A nanobody interface with a MoaD/ThiS family protein

A histidine stands out among the largely hydrophobic strand residues at this site on the target, a MoaD/ThiS family protein from Chloroflexota. The binder is a 124-residue nanobody. All structures and outcomes reflect how a predictive model sees the interface, and none is a laboratory measurement.

Target sequence: MNQINFASIILDKPLVNEKTTIQIQSGEYLRGFLSQLNIKPGFSFIILVNGVVSDGDYYVQAGDVIHCLPQITGG

Starting nanobody: QVQLQESGGGLVQAGGSLRLSCATSTHLSSRTAMAWFRQAPGKEREFVAVLSVRNGGTDYANSVKNRFTISRDNAKNTVYLQMNSLKPEDTAVYYCAAYEIIYDDGDPYEEENWGQGTQVTVSS

The predicted pose of the binder on its target:
Amino acid sequence: MNQINFASIILDKPLVNEKTTIQIQSGEYLRGFLSQLNIKPGFSFIILVNGVVSDGDYYVQAGDVIHCLPQITGG
Amino acid sequence: QVQLQESGGGLVQAGGSLRLSCATSTHLSSRTAMAWFRQAPGKEREFVAVLSVRNGGTDYANSVKNRFTISRDNAKNTVYLQMNSLKPEDTAVYYCAAYEIIYDDGDPYEEENWGQGTQVTVSS
Repeated sequence: MNQINFASIILDKPLVNEKTTIQIQSGEYLRGFLSQLNIKPGFSFIILVNGVVSDGDYYVQAGDVIHCLPQITGG
Repeated sequence: QVQLQESGGGLVQAGGSLRLSCATSTHLSSRTAMAWFRQAPGKEREFVAVLSVRNGGTDYANSVKNRFTISRDNAKNTVYLQMNSLKPEDTAVYYCAAYEIIYDDGDPYEEENWGQGTQVTVSS
């Protein structure tokens, strides 16, 4: 696989049952990939791109590391 | 591995204020996010606030927005949580966390480091 064309999304508990790293294609907006994540019900998340608080309108670059911090919606 | 130590917790009346501190053992890299979480008895640990080292960007849980402020000292080794208009439901152990993203030849991963927590008790 050509690592230059990919970025990574890191998901951990409690958003998912077990820590998971997902490879995604660079050169597209992050929001399309976020809508496809298999997140446990009752959670949303805060997005960090390379350690920076971001939103889904971020254009994904090769080598990006995206971390979703869990946020409980209303409990 | 960065080590984190929280302080500033205590007992406070509803409507009062506290400032929590999180001392870090090293300078924080620009790829670091600092966060506060809290855990009340019998509940899951929940997100409170996050701050990006690189650009100072912040975000907050809806339950604390406009009452709590996360900030970082110009000296760079301490992160704060200013808590105003405290409510009994803010009673919890508050934890500071550092998220450092490691990029090397393997799969990228985050390195998570947590303090031991500081108790905040808000009486009615």

Numbering is sequential along each chain. Mutations always refer to the binder, and each variant is compared with the parent sequence, the best design up to that point.

The first variant is p.Ser30Arg+p.Arg31Tyr+p.Thr58Ser. In CDR1, Ser30 grazes target Asn50 and Arg31 grazes target Asn50 and Gly51, while Thr58 in CDR2 brushes target Val53. Predicted binding is much weaker. No reliable pose emerges, a loss that such light contacts do little to explain.

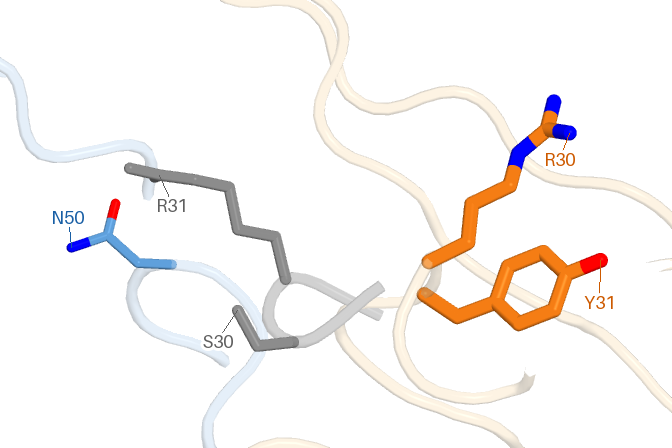
Close-up of p.Ser30Arg+p.Arg31Tyr on the parent pose near target Asn50, with old side chains gray, new ones orange and target residues blue. The close-ups each come from a single predicted structure, whose polar contacts are dashed; a bond that most other predictions lack is treated as absent in the text.

In p.Ser52Gly+p.Pro108Ala, CDR2 Ser52 starts against target Val52, hydrogen-bonded to the target Val53 backbone, and CDR3 Pro108 rests on target Val65. The variant is superior by the score and becomes the parent sequence. Gly52 only skims target Gly51 and Val53, and Ala108 target Gly63 and Val65. These thinner contacts do not explain the gain, though added loop flexibility might.

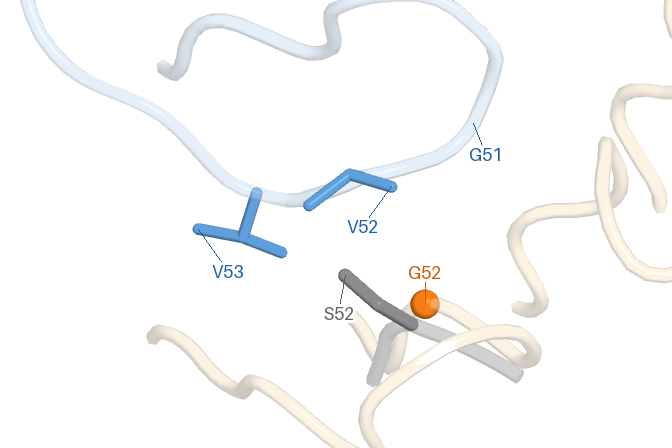
The p.Ser52Gly mutation beside target Gly51, Val52 and Val53.

The variant p.Asp59Phe+p.Tyr99Gln+p.Ile101Leu alters CDR2 Asp59, which lies against target Ile46, and two CDR3 residues: Tyr99, on target His67 and Leu69, and Ile101, on target Asn50 and Val65. It is expected to reduce affinity sharply, and its placement is uncertain. Glutamine may be a poor substitute for an aromatic ring covering histidine and leucine.

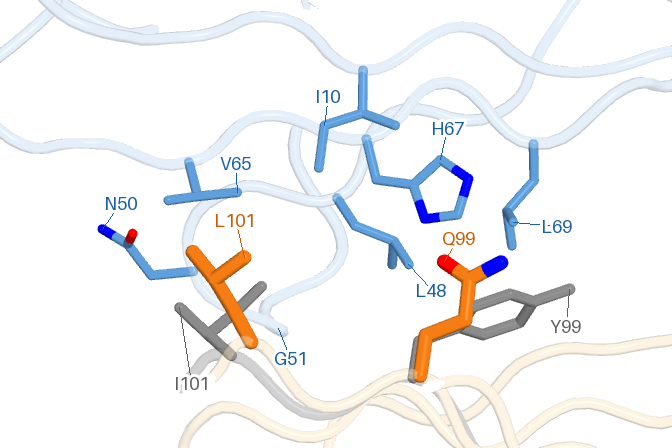
Mutations p.Tyr99Gln+p.Ile101Leu on the parent pose, near target Asn50, Val65, His67 and Leu69.

CDR1 Ala33 contacts target Leu48 and Gly51, CDR2 Val50 contacts target Leu69, and Ala108 lightly meets target Gly63 and Val65. Replacing them in p.Ala33Thr+p.Val50Asn+p.Ala108Ile is predicted to diminish binding greatly. The model settles on no pose, perhaps because polar groups now face a pair of leucines.

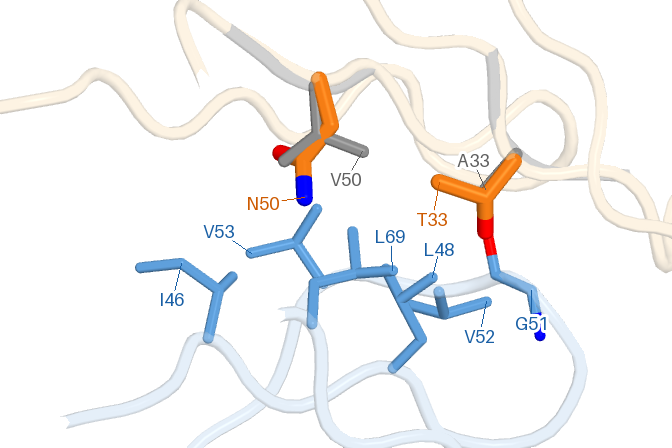
Mutations p.Ala33Thr+p.Val50Asn on the parent pose, facing target Leu48, Gly51 and Leu69.

Within CDR3, p.Gly106Asn+p.Ala108Arg replaces a glycine whose backbone hydrogen-bonds to target Gln3 and the alanine bordering target Gly63 and Val65. The variant is far inferior by the score and lacks a dependable pose. The loop may need glycine's conformational freedom, or a long, charged arginine may fit poorly beside valine.

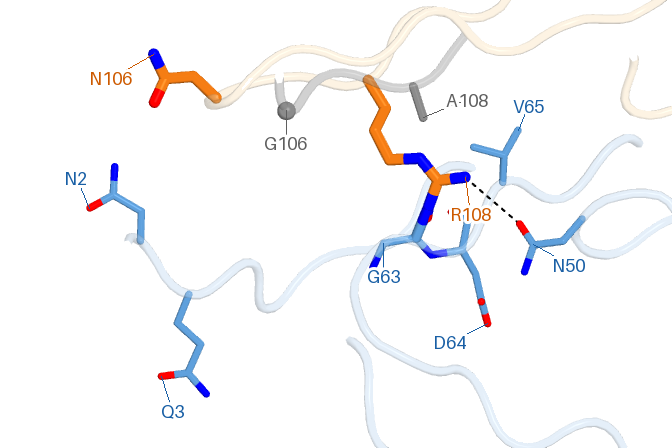
Mutations p.Gly106Asn+p.Ala108Arg near target Gln3, Gly63 and Val65.

In CDR2, p.Gly52Phe+p.Val53Pro+p.Asp59Thr changes Gly52, which skims target Gly51 and Val53, binder Val53, which grazes target Gly51, and Asp59, which contacts target Ile46. It is predicted to bind far worse. No convincing complex forms; phenylalanine could crowd the target loop, and proline could distort the binder's own.

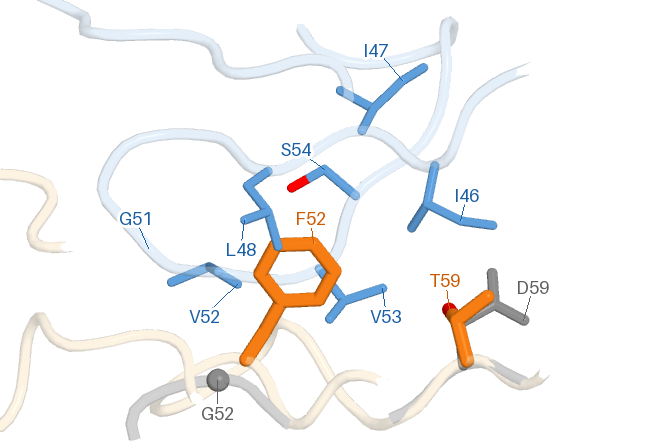
Mutations p.Gly52Phe+p.Asp59Thr on the parent pose, near target Ile46, Gly51 and Val53.

The CDR3 variant p.Tyr99Arg+p.Ile101Thr+p.Glu110Ala replaces Tyr99 on target His67 and Leu69, Ile101 on target Asn50 and Val65, and Glu110, which contacts target Ile10 and hydrogen-bonds to His67. Predicted binding is much weaker, with no trustworthy pose. Stripping both aromatic cover and a hydrogen-bond partner from the histidine is a plausible cause.

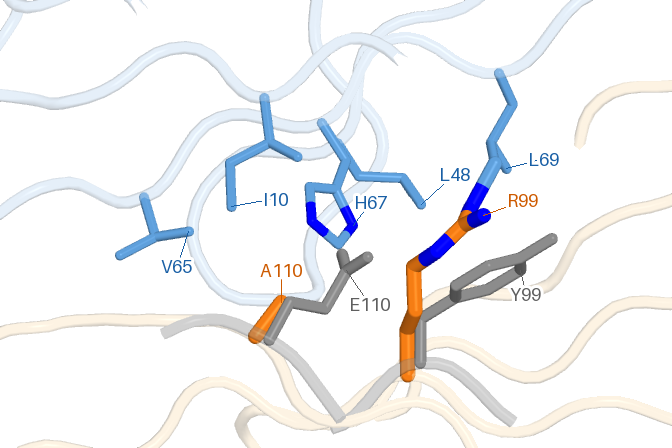
Mutations p.Tyr99Arg+p.Glu110Ala around target Ile10, His67 and Leu69.

In the parent sequence, Arg31 rests against and hydrogen-bonds to target Asn50, and CDR2 Arg54 lies along target Val52. The combination p.Arg31Gln+p.Arg54Tyr is expected to reduce affinity substantially. Its position is unresolved, possibly because neither replacement reproduces arginine's long, flexible reach.

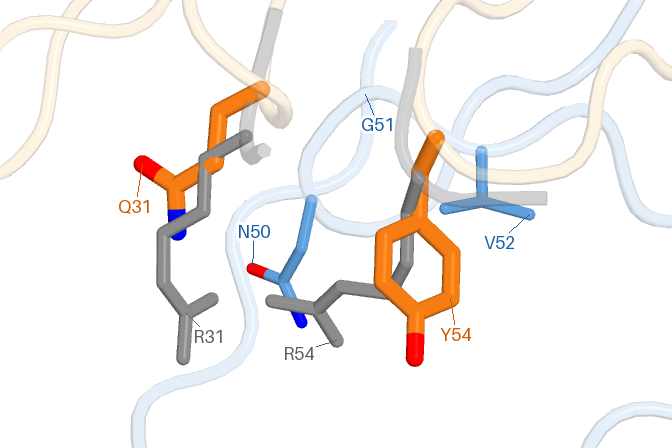
Mutations p.Arg31Gln+p.Arg54Tyr beside target Asn50, Gly51 and Val52.

With p.Arg31Ile+p.Ala33Glu, the residues replaced are the arginine bonded to target Asn50 and the alanine on target Leu48 and Gly51. The variant is inferior by the score. Ile31 makes no lasting contact, whereas Glu33 keeps alanine's partners and hydrogen-bonds to target His67. Binder Phe47 also gains target Pro70, and binder Asn55 gains target Val52. Losing the Asn50 bond and placing a charge beside leucine may outweigh these additions.

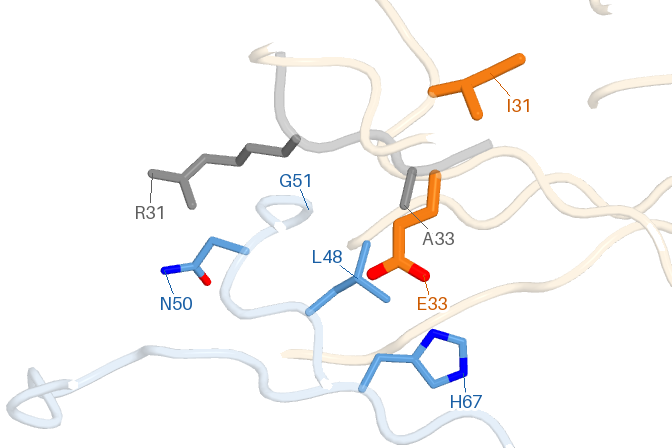
Mutations p.Arg31Ile+p.Ala33Glu with target Leu48, Asn50, Gly51 and His67.

Thr58 brushes target Val53, and its neighbor Asp59 contacts target Ile46. Changing both through p.Thr58Glu+p.Asp59Glu is predicted to diminish binding severely. The model cannot place this variant with confidence; adjacent long, acidic side chains probably suit this nonpolar patch poorly.

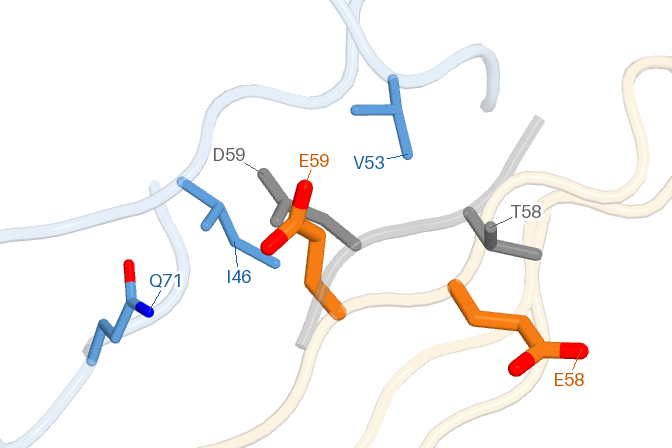
Mutations p.Thr58Glu+p.Asp59Glu near target Ile46, Val53 and Gln71.

The variant p.Gly52Phe+p.Gly57Ser gives side chains to CDR2 glycines that both skim target Val53, with Gly52 also near target Gly51. It is predicted to bind much worse and has no settled pose. Phe52 is shared with an earlier unfavorable variant, suggesting limited room, although it is never tested alone.

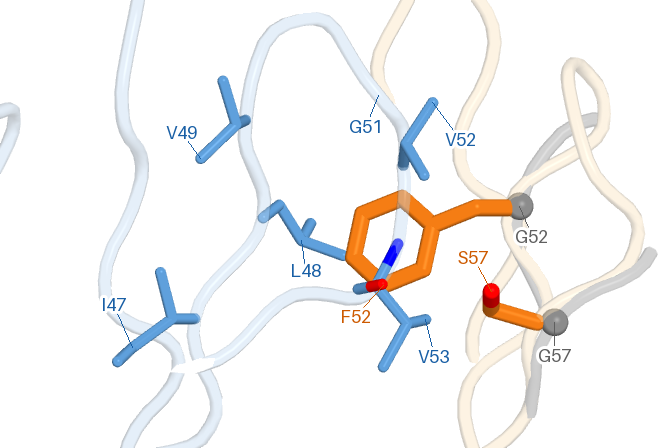
Mutations p.Gly52Phe+p.Gly57Ser on the parent pose, beside target Gly51, Val52 and Val53.

In p.Tyr99Arg+p.Ile101Leu+p.Tyr103Met, the original CDR3 residues meet target His67 and Leu69 (Tyr99), target Asn50 and Val65 (Ile101) and, faintly, target Asn50 and Gly63 (Tyr103). The result is far inferior by the score. Docking is again uncertain although Glu110 remains, consistent with a need for the ring at 99 or a beta-branched hydrophobe at 101.

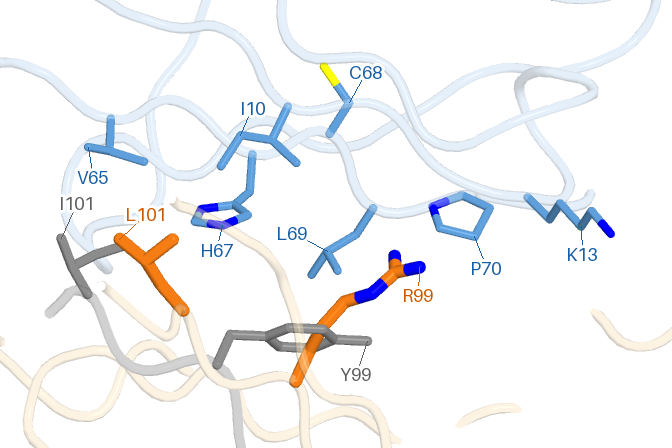
Mutations p.Tyr99Arg+p.Ile101Leu near target Val65, His67 and Leu69.

The pair p.Thr32Phe+p.Ala108Val enlarges CDR1 Thr32, which grazes target Gly51, and Ala108, at the edge of target Gly63 and Val65. Predicted binding is far weaker. Phe32 reaches target Leu48, Asn50, Gly51 and His67, and Val108 presses on target Val65, but the pose shifts. Binder Asn55 and Asp59 gain target Val52 and Val53, respectively, while binder Ala33, Arg54 and Ile101 lose target Gly51, Val52 and Asn50. The added bulk appears to displace established contacts.

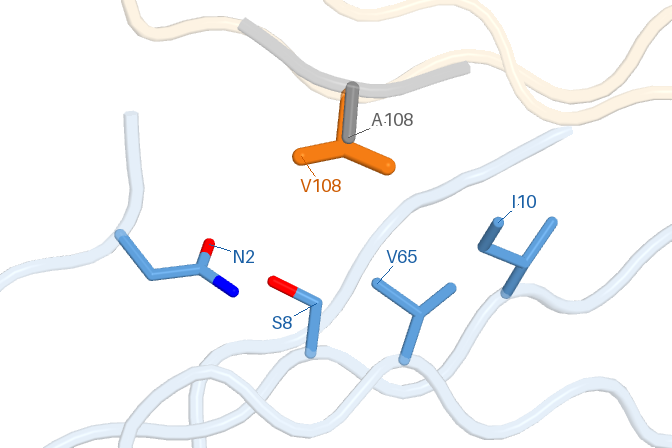
The p.Ala108Val mutation near target Ile10 and Val65, with the parent binder laid onto the variant's pose.

The variant p.Gly52Ser+p.Ile101Val+p.Asp105Tyr changes Gly52, which skims target Gly51 and Val53, Ile101 on target Asn50 and Val65, and CDR3 Asp105, which has no stable contact. It is expected to enhance affinity and becomes the parent sequence. Ser52 recovers its contact with target Val52 and its hydrogen bond to the target Val53 backbone. Val101 keeps isoleucine's partners, Tyr105 stays clear of the target, and binder Tyr99 gains target Leu48. The restored bond and smaller branched residue may seat the binder better, but no mutation can be credited separately.

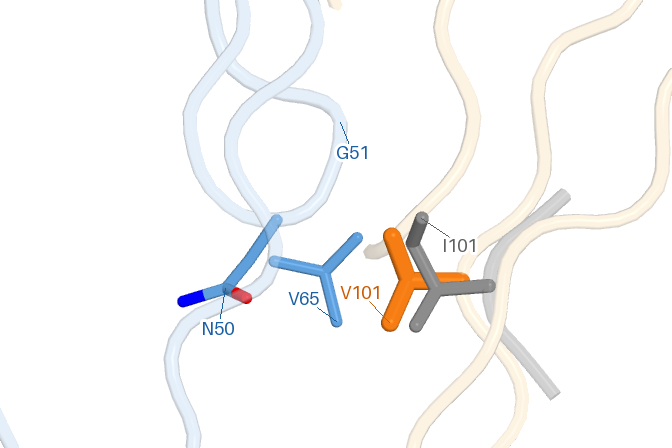
The p.Ile101Val mutation beside target Asn50, Gly51 and Val65.

In this parent sequence, Arg31 grazes target Asn50 and Gly51, Ala33 contacts target Leu48 and Gly51, and Ser52 engages target Val52 and the Val53 backbone. Their replacement by p.Arg31Gln+p.Ala33Asn+p.Ser52Trp is predicted to diminish binding greatly, leaving no credible pose. Tryptophan lacks serine's hydroxyl and, like phenylalanine, is probably too large here.

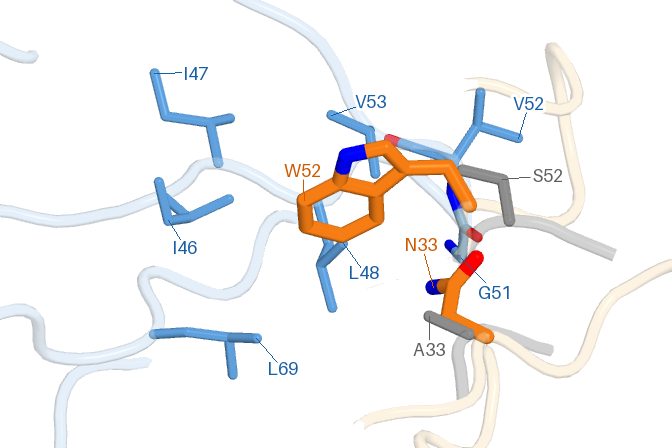
Mutations p.Ala33Asn+p.Ser52Trp on the parent pose, near target Leu48, Gly51, Val52 and Val53.

The variant p.Thr32Phe+p.Arg54Lys+p.Asp59Asn alters Thr32 near target Gly51, Arg54 on target Val52 and Asp59 on target Ile46. It is predicted to bind far worse, and no consistent placement results. The lysine and asparagine changes are fairly conservative, so suspicion falls on Phe32, which earlier accompanied a shifted pose, but its effect is not isolated.

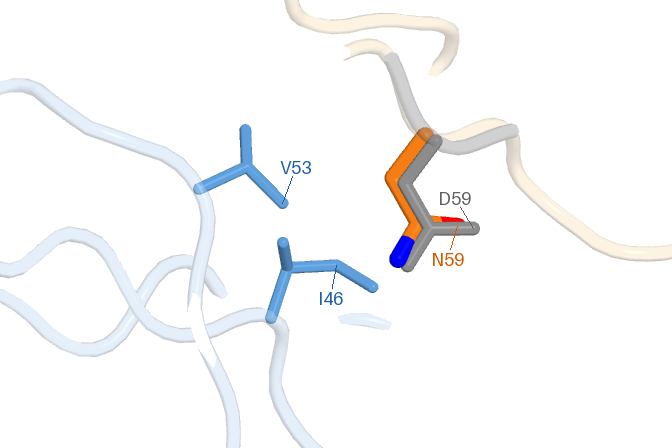
The p.Asp59Asn mutation near target Ile46 and Val53.

In p.Val50Tyr+p.Gly57Phe+p.Tyr103Thr, binder Val50 starts against target Val53 and Leu69, Gly57 brushes target Val53, and Tyr103 hydrogen-bonds to target Asn50. Predicted binding is much weaker. The complex is not confidently modeled; the new rings may overfill the space around target Val53, and threonine is probably too short to reach Asn50.

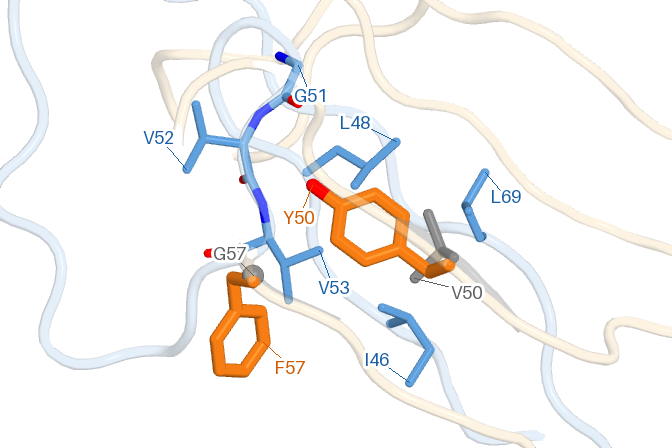
Mutations p.Val50Tyr+p.Gly57Phe on the parent pose, facing target Leu48, Val53 and Leu69.

The best design overall carries p.Ile101Val+p.Asp105Tyr+p.Pro108Ala, with position 52 back to serine. It is far superior to the starting nanobody by the score, and its predicted interface is moderately confident.

Final nanobody: QVQLQESGGGLVQAGGSLRLSCATSTHLSSRTAMAWFRQAPGKEREFVAVLSVRNGGTDYANSVKNRFTISRDNAKNTVYLQMNSLKPEDTAVYYCAAYEVIYDYGDAYEEENWGQGTQVTVSS

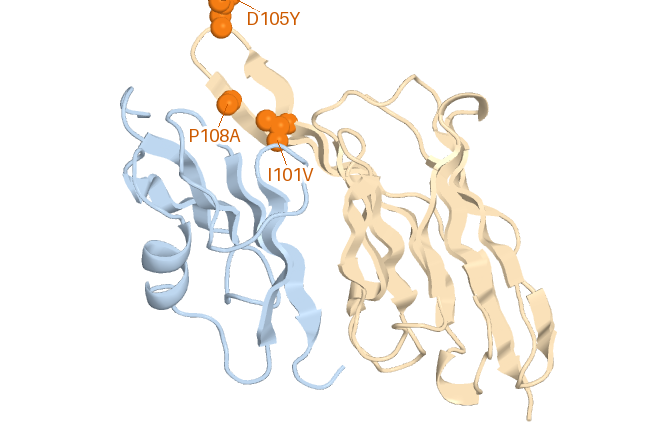
The final complex, with the target pale blue, the binder pale orange and side chains that differ from the start as orange spheres.

The predictions favor close nonpolar cover of the target's strands: binder Tyr99 over Leu48, His67 and Leu69, compact Ala33 on Leu48, Val50 on Val53 and Leu69, beta-branched Val101 on Asn50 and Val65, and framework Phe47 on Ile46 and Gln71. Binder Arg54 and Asp59 lie against target Val52 and Ile46. Hydrogen bonds complete the fit, from binder Glu110 to target His67, Tyr103 to target Asn50, Ser52 to the target Val53 backbone, and the Tyr60 backbone to target Gln71. Binder Glu112 remains near the like-charged target Asp12, an untested possible liability.

The predictions also favor serine or glycine at binder position 52 and alanine at 108. They disfavor variants with aromatic bulk at 32, 50, 52 or 57, polar replacements at 33 or 50, or loss of the ring at 99. Because every variant combines mutations, these preferences remain inferences about individual positions.